Researcher: The design is a 91-residue minibinder against MazF, the toxin of a Tetragenococcus toxin-antitoxin module.

The target sequence is: MNSKKSESYLPERQDIVWIDFDPSKGKEIQKRRPAVIVSSKKYSQLTGLTVVIPVTHATNNRFLNTDFLVPIQDGKVNGFANPLQIFSFDFKKRKIKKAGQVNDAAYAKIQQTLLFVVSSSNG

The starting binder is: GDFDIDDDDEFTSEELMLLFFGDDDPEYDSLEGIRLGVILQLIAVYKNDIKHAEKNLADSDDPELRKELIKLLKKALKQAQKEARELLKRQ

Co-folded model of the target and the binder:
């Protein structure tokens, strides 16, 4: 097999990945979930970290009325990206694997939601 | 200088939990509460990422660029902490 191993994968913004979310307690062995990469490849190259937002099968009731959840359809990964939850992971330790890519329209909405939420803008 | 982040301005994990969940019965001001929650998560991300980058500084392929990134992260952290405090005052 050629050297296109997951160890050489650098997460790039807009990618959909599978990644291990550590359980918050030692009760769960590990929690592997899909996520959207929102940090750049350069950031990951420099730090060994990647900033992600989770993709869930989602309940429809909590945030759907606010339009914060972004539908994700990429054949193999279906659900909602939740820009209201942000994680930074050492992606090498968490066995990151690329699963696909968010389409341009959905990613733009993720970016707009992140900017809207984190901006202290006055108007 | 530009990177005078001291321990007095940093939030611990316990402080982050108190700032986000300190009122067990918060009246959701849905926009303001959502912004605060995300900013608190970003503070935790920035603190973790700064610590990680500083620990591995000498091992970087481009340590000067990593130093610049750390400077930007520290600025972002300080700004996020300031913003979180301002949002808490508006509660």
């Amino acid at each position: 097999m050629n050297s296109k191993k997951s160890e050489s994968y650098l997460p790039e913004r807009q990618d959909i990945v599978w990644i291990d979310f550590d359980p918050s307690k030692g009760k769960e062995i590990q929690k592997r979930r899909p996520a959207v990469i929102v940090s750049s490849k350069k950031y990951s190259q420099l730090t060994g970290l990647t900033v992600v937002i989770p993709v869930t099968h989602a309940t429809n009731n909590r945030f759907l009325n606010t339009d914060f959840l972004v539908p994700i359809q990429d054949g193999k990964v279906n659900g909602f990206a939740n820009p209201l939850q942000i994680f930074s992971f050492d992606f090498k330790k968490r066995k990151i694997k690329k699963a696909g890519q968010v389409n341009d329209a959905a990613y733009a909405k993720i970016q707009q939601t992140l900017l809207f939420v984190v901006s202290s803008s006055n108007g | 200088g530009d990177f005078d982040i001291d321990d007095d301005d940093e939030f611990t994990s316990e402080e982050l939990m108190l700032l986000f969940f300190g009122d067990d019965d918060p009246e959701y001001d849905s926009l303001e509460g959502i912004r605060l929650g995300v900013i608190l998560q970003l503070i935790a991300v920035y603190k973790n990422d700064i610590k990680h980058a500083e620990k591995n500084l000498a091992d970087s392929d481009d340590p000067e660029l990593r130093k610049e990134l750390i400077k930007l992260l520290k600025k972002a952290l300080k700004q996020a902490q300031k913003e979180a405090r301002e949002l808490l005052k508006r509660q």

How does it sit?

Modeller: Every structure and outcome here is a model's prediction, untested by experiment. The binder's second helix provides most of the interface. Its L31, I34, V38 and L42 cover a hydrophobic target surface that includes F68, L84, I86 and F116 to V118, while its Q41 and D49 supply hydrogen bonds. The third helix rests against target Y43 and L46.

Researcher: The first trial is I34Y, in the second helix, where the isoleucine lies against target F68 and L84.

Modeller: That is expected to hurt, and the variant has no reliable placement on the target. Tyrosine's ring and hydroxyl may fit poorly in this nonpolar spot.

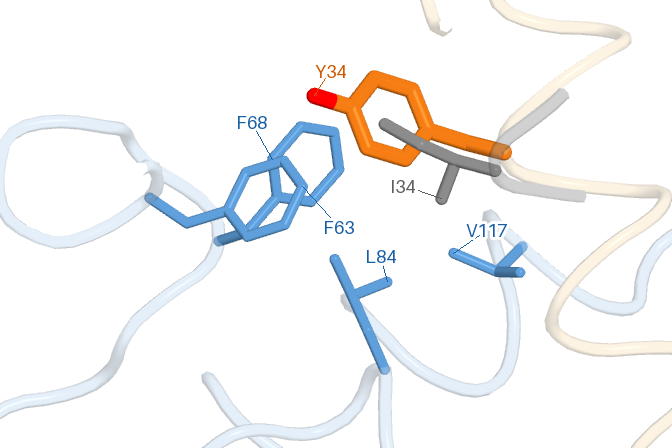
Binder edit I34Y near target F63, F68, L84 and V117, with the old side chain gray, the new one orange and target residues blue. Each close-up shows one of several predicted models, with close polar atoms joined by dashes; only those that persist from model to model count as bonds in the text.

Researcher: What about Q41L? The glutamine hydrogen-bonds to the backbone of target L84 and I86.

Modeller: It is expected to hurt too, leaving the binding arrangement uncertain. Leucine's side chain cannot hydrogen-bond, so those backbone groups probably lose their partner.

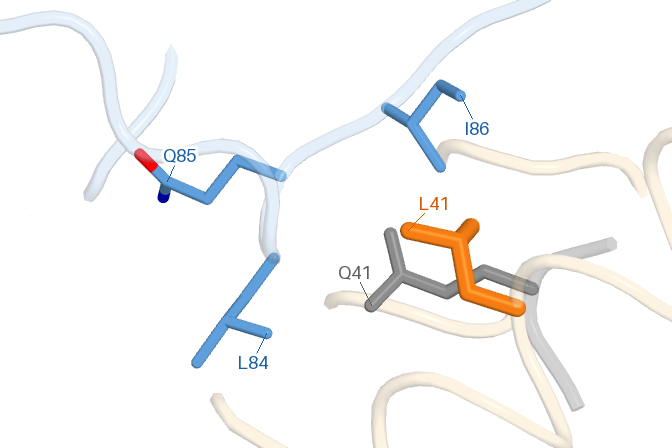
Q41L beside target L84, Q85 and I86.

Researcher: In the same helix, R35 contacts target V117, and V38 contacts target L84 and V117. How does R35L+V38L fare?

Modeller: Expect the pair to hurt. No convincing complex emerges. Leucine could crowd the valine's space, but the two edits cannot be separated.

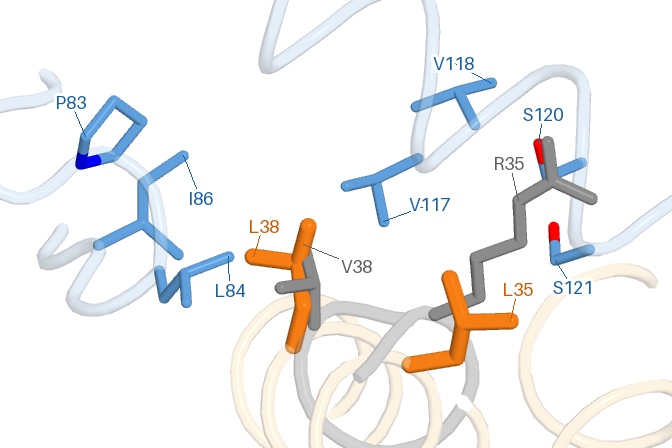
R35L+V38L with target residues including L84, I86, V117 and V118.

Researcher: L65A is in the third helix, where the leucine leans on target L46.

Modeller: This is expected to help, and it becomes the running best. Alanine still reaches target L46, the binder shifts, and its R35 gains a hydrogen bond to the backbone of target V117. Removing leucine may let the helices settle differently.

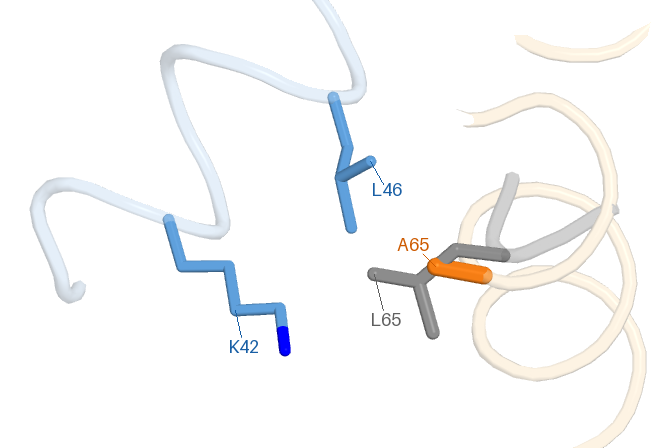
L65A beside target K42 and L46.

Researcher: Building on that, A65G+L69F? Both old residues touch target L46, and L69 also meets target Y43.

Modeller: Together they are expected to hurt badly, with no dependable placement. Glycine can destabilize a helix and phenylalanine may be too bulky, so either could be responsible.

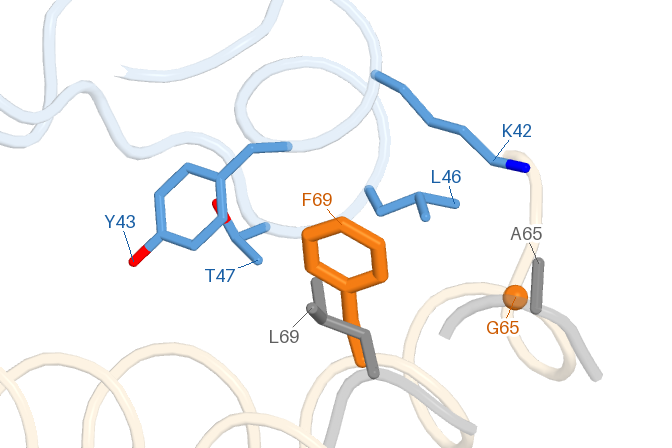
A65G+L69F near target K42, Y43, L46 and T47.

Researcher: F21E+E27T changes two binder loop residues, neither in steady contact with the target.

Modeller: The pair is expected to help greatly and is carried forward. The new residues make no lasting contact either, but the binder moves. Its D29 replaces its D25 in a salt bridge with target R62, and its R35 loses the recent hydrogen bond. The benefit seems indirect, perhaps through loop shape, and this trial alone credits neither edit.

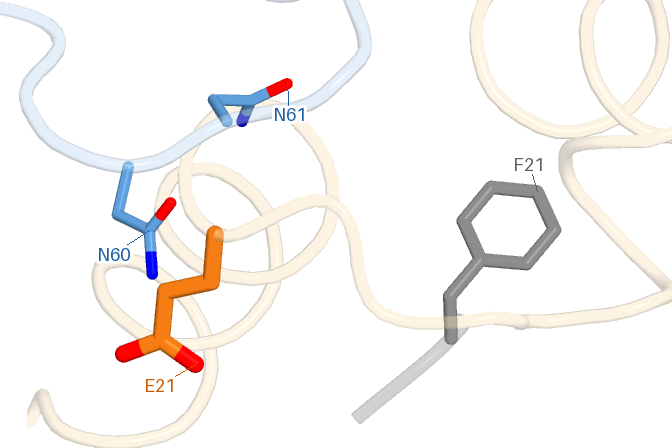
F21E near target N60 and N61, with the old binder overlaid on the new pose.

Researcher: And L19Q+Q41I? L19, in the first helix, has no consistent target partner. Q41 bonds to the backbone of target L84 and I86 and now touches target Q85.

Modeller: That is expected to hurt severely, and the docking becomes unreliable. Losing Q41's hydrogen bonds is a plausible cause, given Q41L, though L19Q may contribute.

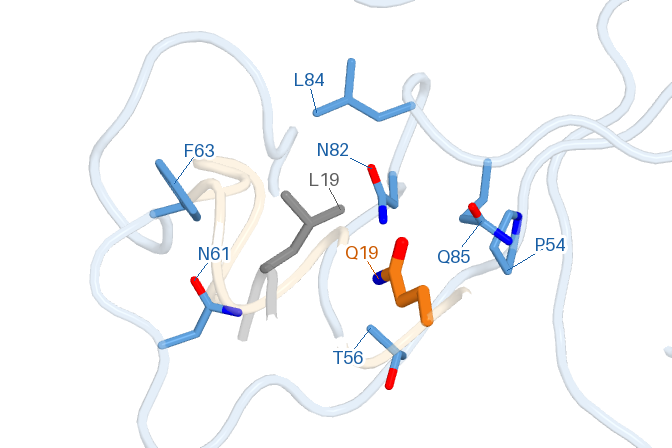
L19Q overlaid on the earlier pose, near target residues including T56, N61, F63 and Q85.

Researcher: D4R+A65Y combines a loop aspartate lacking steady target contact with the alanine against target L46.

Modeller: The combination is expected to hurt a great deal and yields no trustworthy complex. Tyrosine may be awkward beside that target helix, but the charge reversal at binder position 4 could also matter.

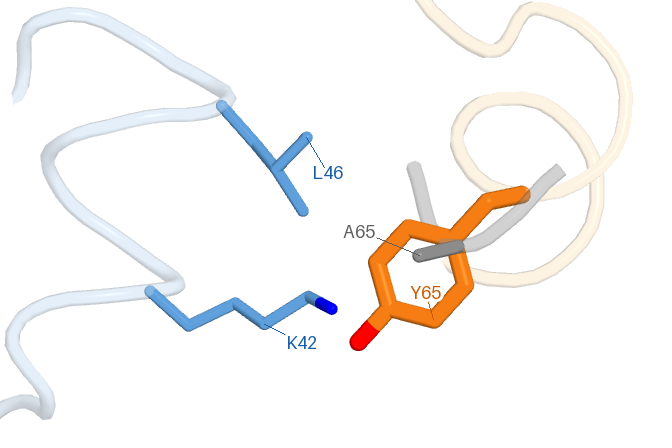
A65Y beside target K42 and L46.

Researcher: What of D9G+F20M? Loop residue D9 has no regular target contact, and F20, in the first helix, grazes target T56.

Modeller: They are expected to hurt. In the shifted pose, G9 stays unengaged, M20 meets the target's F21, R33 and F87, and the backbone of binder D23 hydrogen-bonds to target R62. These gains don't explain the decline.

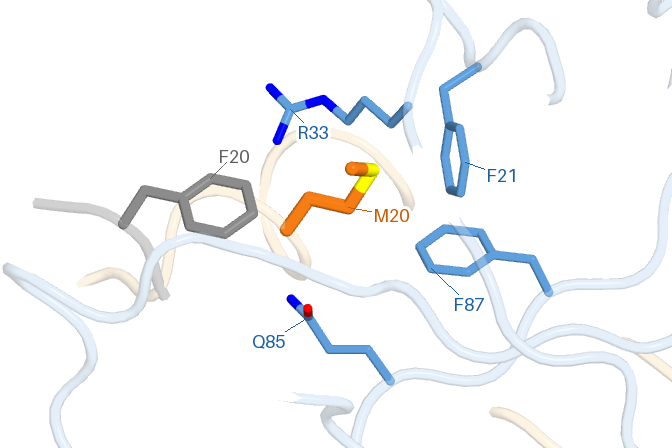
F20M near target F21, R33, Q85 and F87, with the old binder overlaid on the new pose.

Researcher: L19N alone, replacing the first-helix leucine that has no steady partner?

Modeller: It is expected to make little difference, so the running best stays. N19 remains unengaged, although a shift brings binder F20 against target F63, L84 and Q85. Position 19 apparently tolerates a polar residue.

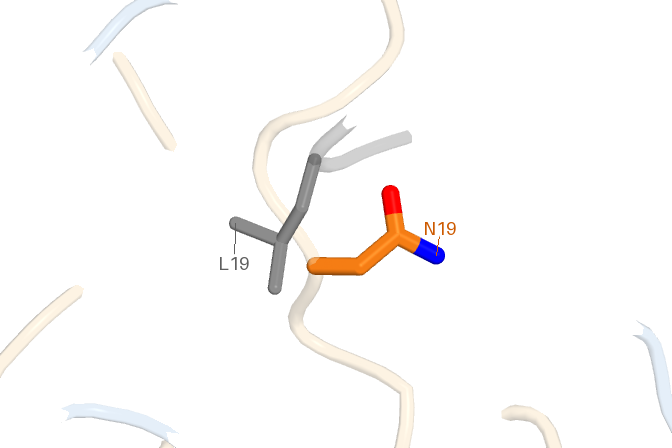
L19N with the old binder overlaid on the new pose and no target residue near enough to draw.

Researcher: D49E lengthens a second-helix aspartate that hydrogen-bonds to target Y43 and S88 and sits against target Y43 and L49.

Modeller: It is expected to hurt sharply, and no credible placement remains. The charge is unchanged, so reach is the likely problem: an extra carbon could carry the carboxylate past the two hydroxyls.

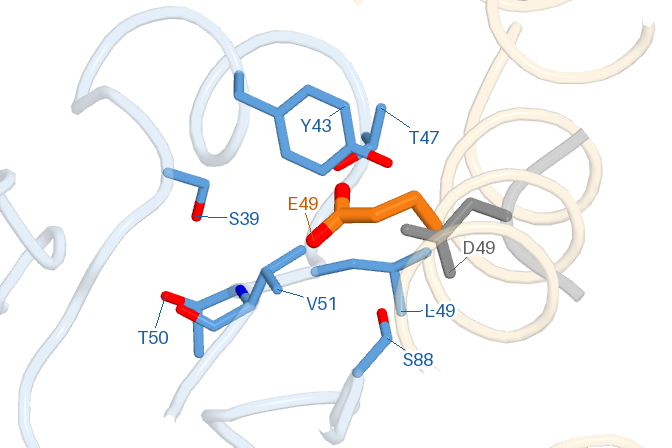
D49E overlaid on the earlier pose, near target residues including Y43, L49 and S88.

Researcher: E21F restores the original loop residue. The glutamate has no stable target contact.

Modeller: Reverting is expected to hurt greatly. Binder F21 reaches target F87, but the pose changes, breaking the salt bridge from binder D29 to target R62 and the packing of binder D49 on target Y43. So position 21 matters in its own right, possibly because phenylalanine draws the loop into a less favorable arrangement.

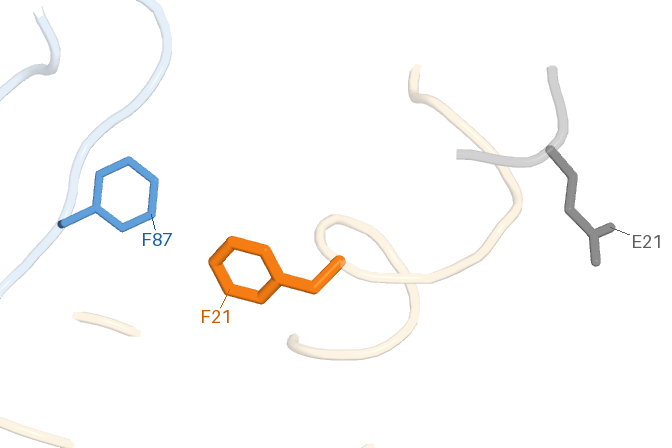
E21F beside target F87, with the old binder overlaid on the new pose.

Researcher: And E21A+G22N, where neither old loop residue holds on to the target?

Modeller: The expectation is that they hurt. The binder shifts, and neither replacement finds a steady partner. The loop may need glutamate's charge or glycine's flexibility, but the contacts don't say.

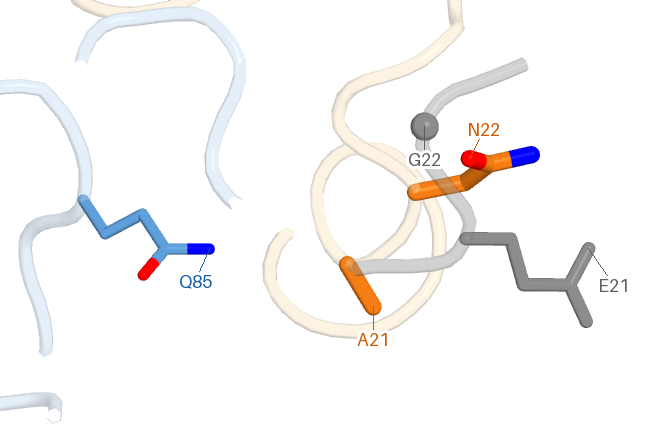
E21A+G22N near target Q85, with the old binder overlaid on the new pose.

Researcher: L69I swaps the third-helix leucine against target Y43 and L46 for its isomer.

Modeller: That is expected to hurt. Isoleucine keeps both partners, but the binder moves and its D49 stops packing on target Y43. Branching closer to the backbone may subtly spoil the fit.

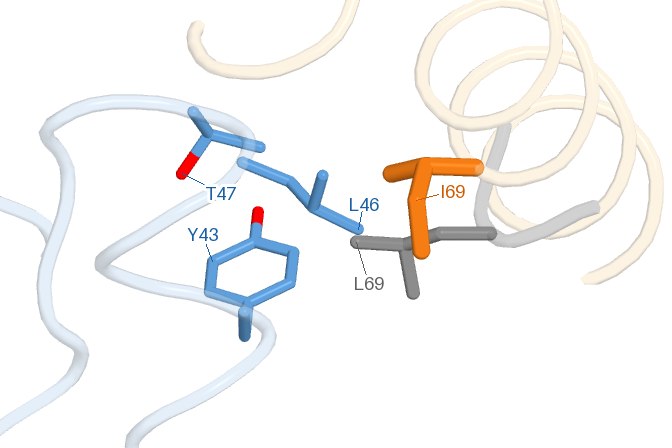
L69I beside target Y43, L46 and T47.

Researcher: N48F+A53S is in the second helix. N48 only brushes target L49 and S88, and A53 hardly reaches target T47.

Modeller: These are expected to help, and both join the running best. F48 packs against target L49 and S88, while S53 stays marginal. Binder F20 gains target Q85, and binder D49 loses its packing on target Y43. The ring plausibly covers more surface, though neither edit is isolated.

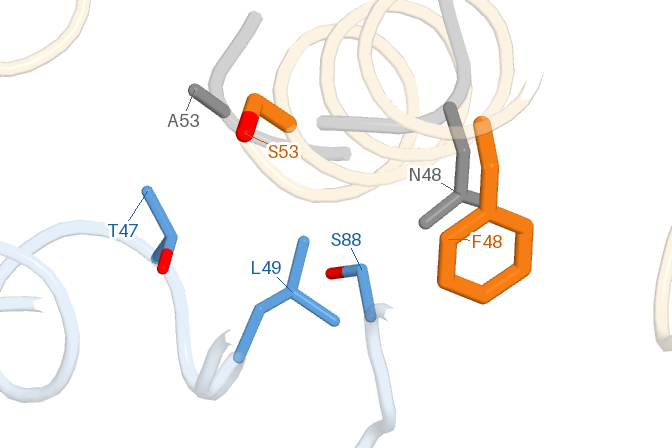
N48F+A53S near target T47, L49 and S88.

Researcher: How about R66L? This third-helix arginine hydrogen-bonds to the backbone of target L46.

Modeller: It is expected to help and is kept as well. Leucine packs against target L46 instead. Nonpolar contact here may be worth more than a hydrogen bond from a long, flexible side chain.

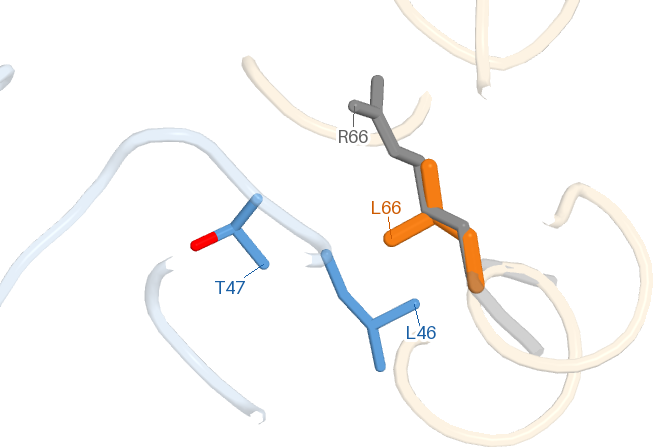
R66L beside target L46 and T47.

Researcher: In L16R+A65E, the first-helix leucine rests on target F87 and the alanine on target L46.

Modeller: The pair is expected neither to help nor to hurt appreciably, so it isn't adopted. Both contacts persist, and E65 adds a salt bridge with target K42. These positions may tolerate long, charged side chains, or the effects may cancel.

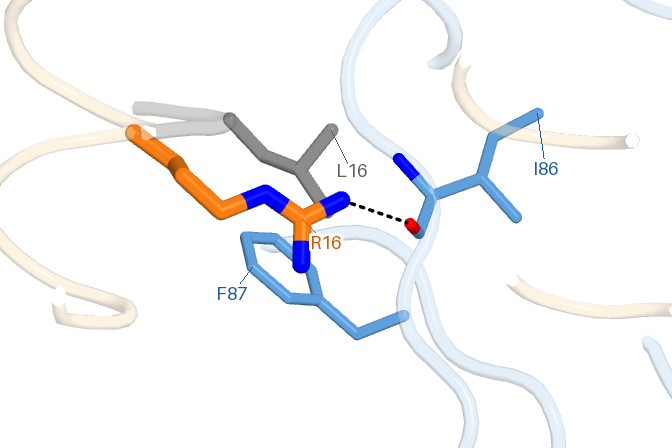
L16R beside target I86 and F87.

Researcher: Which design is best overall?

Modeller: The one carrying F21E+E27T+N48F+A53S+L65A+R66L. It is predicted to be far better than the start, with a confidently modelled interface.

Its sequence is: GDFDIDDDDEFTSEELMLLFEGDDDPTYDSLEGIRLGVILQLIAVYKFDIKHSEKNLADSDDPEALKELIKLLKKALKQAQKEARELLKRQ

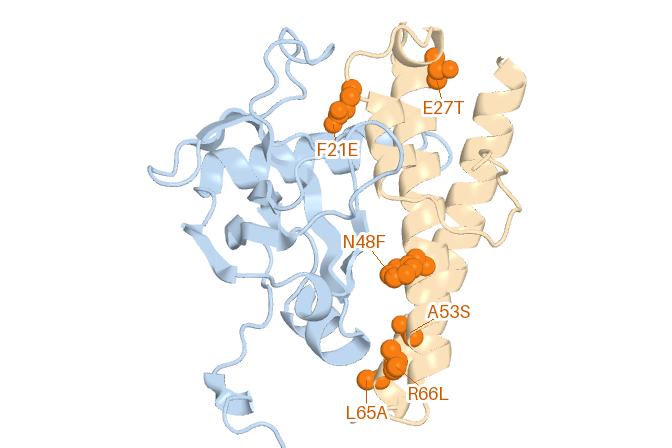
The whole final complex, with the target pale blue, the binder pale orange and side chains that differ from the start as orange spheres.

Researcher: So what does this target want from a binder?

Modeller: The predictions favor a central helix laying aliphatic side chains, the binder's L31, I34, V38 and L42, over the target's hydrophobic surface around L84, I86 and F116 to V118. They also favor precise polar partners: glutamine at binder position 41 for the backbone of target L84 and I86, and aspartate at 49 for target Y43 and S88.

Around that core, the best design sets binder F48 on target L49, and binder A65, L66 and L69 on target L46, although position 65 need not be small. The first helix covers target F87. The loop after it does better with glutamate than phenylalanine at 21, and its D29 pairs with target R62.

The predictions argue against tyrosine at binder position 34, nonpolar replacements at 41, a longer acid at 49 and isoleucine at 69. An added contact alone is no sign of improvement, since it can come with a less favorable pose.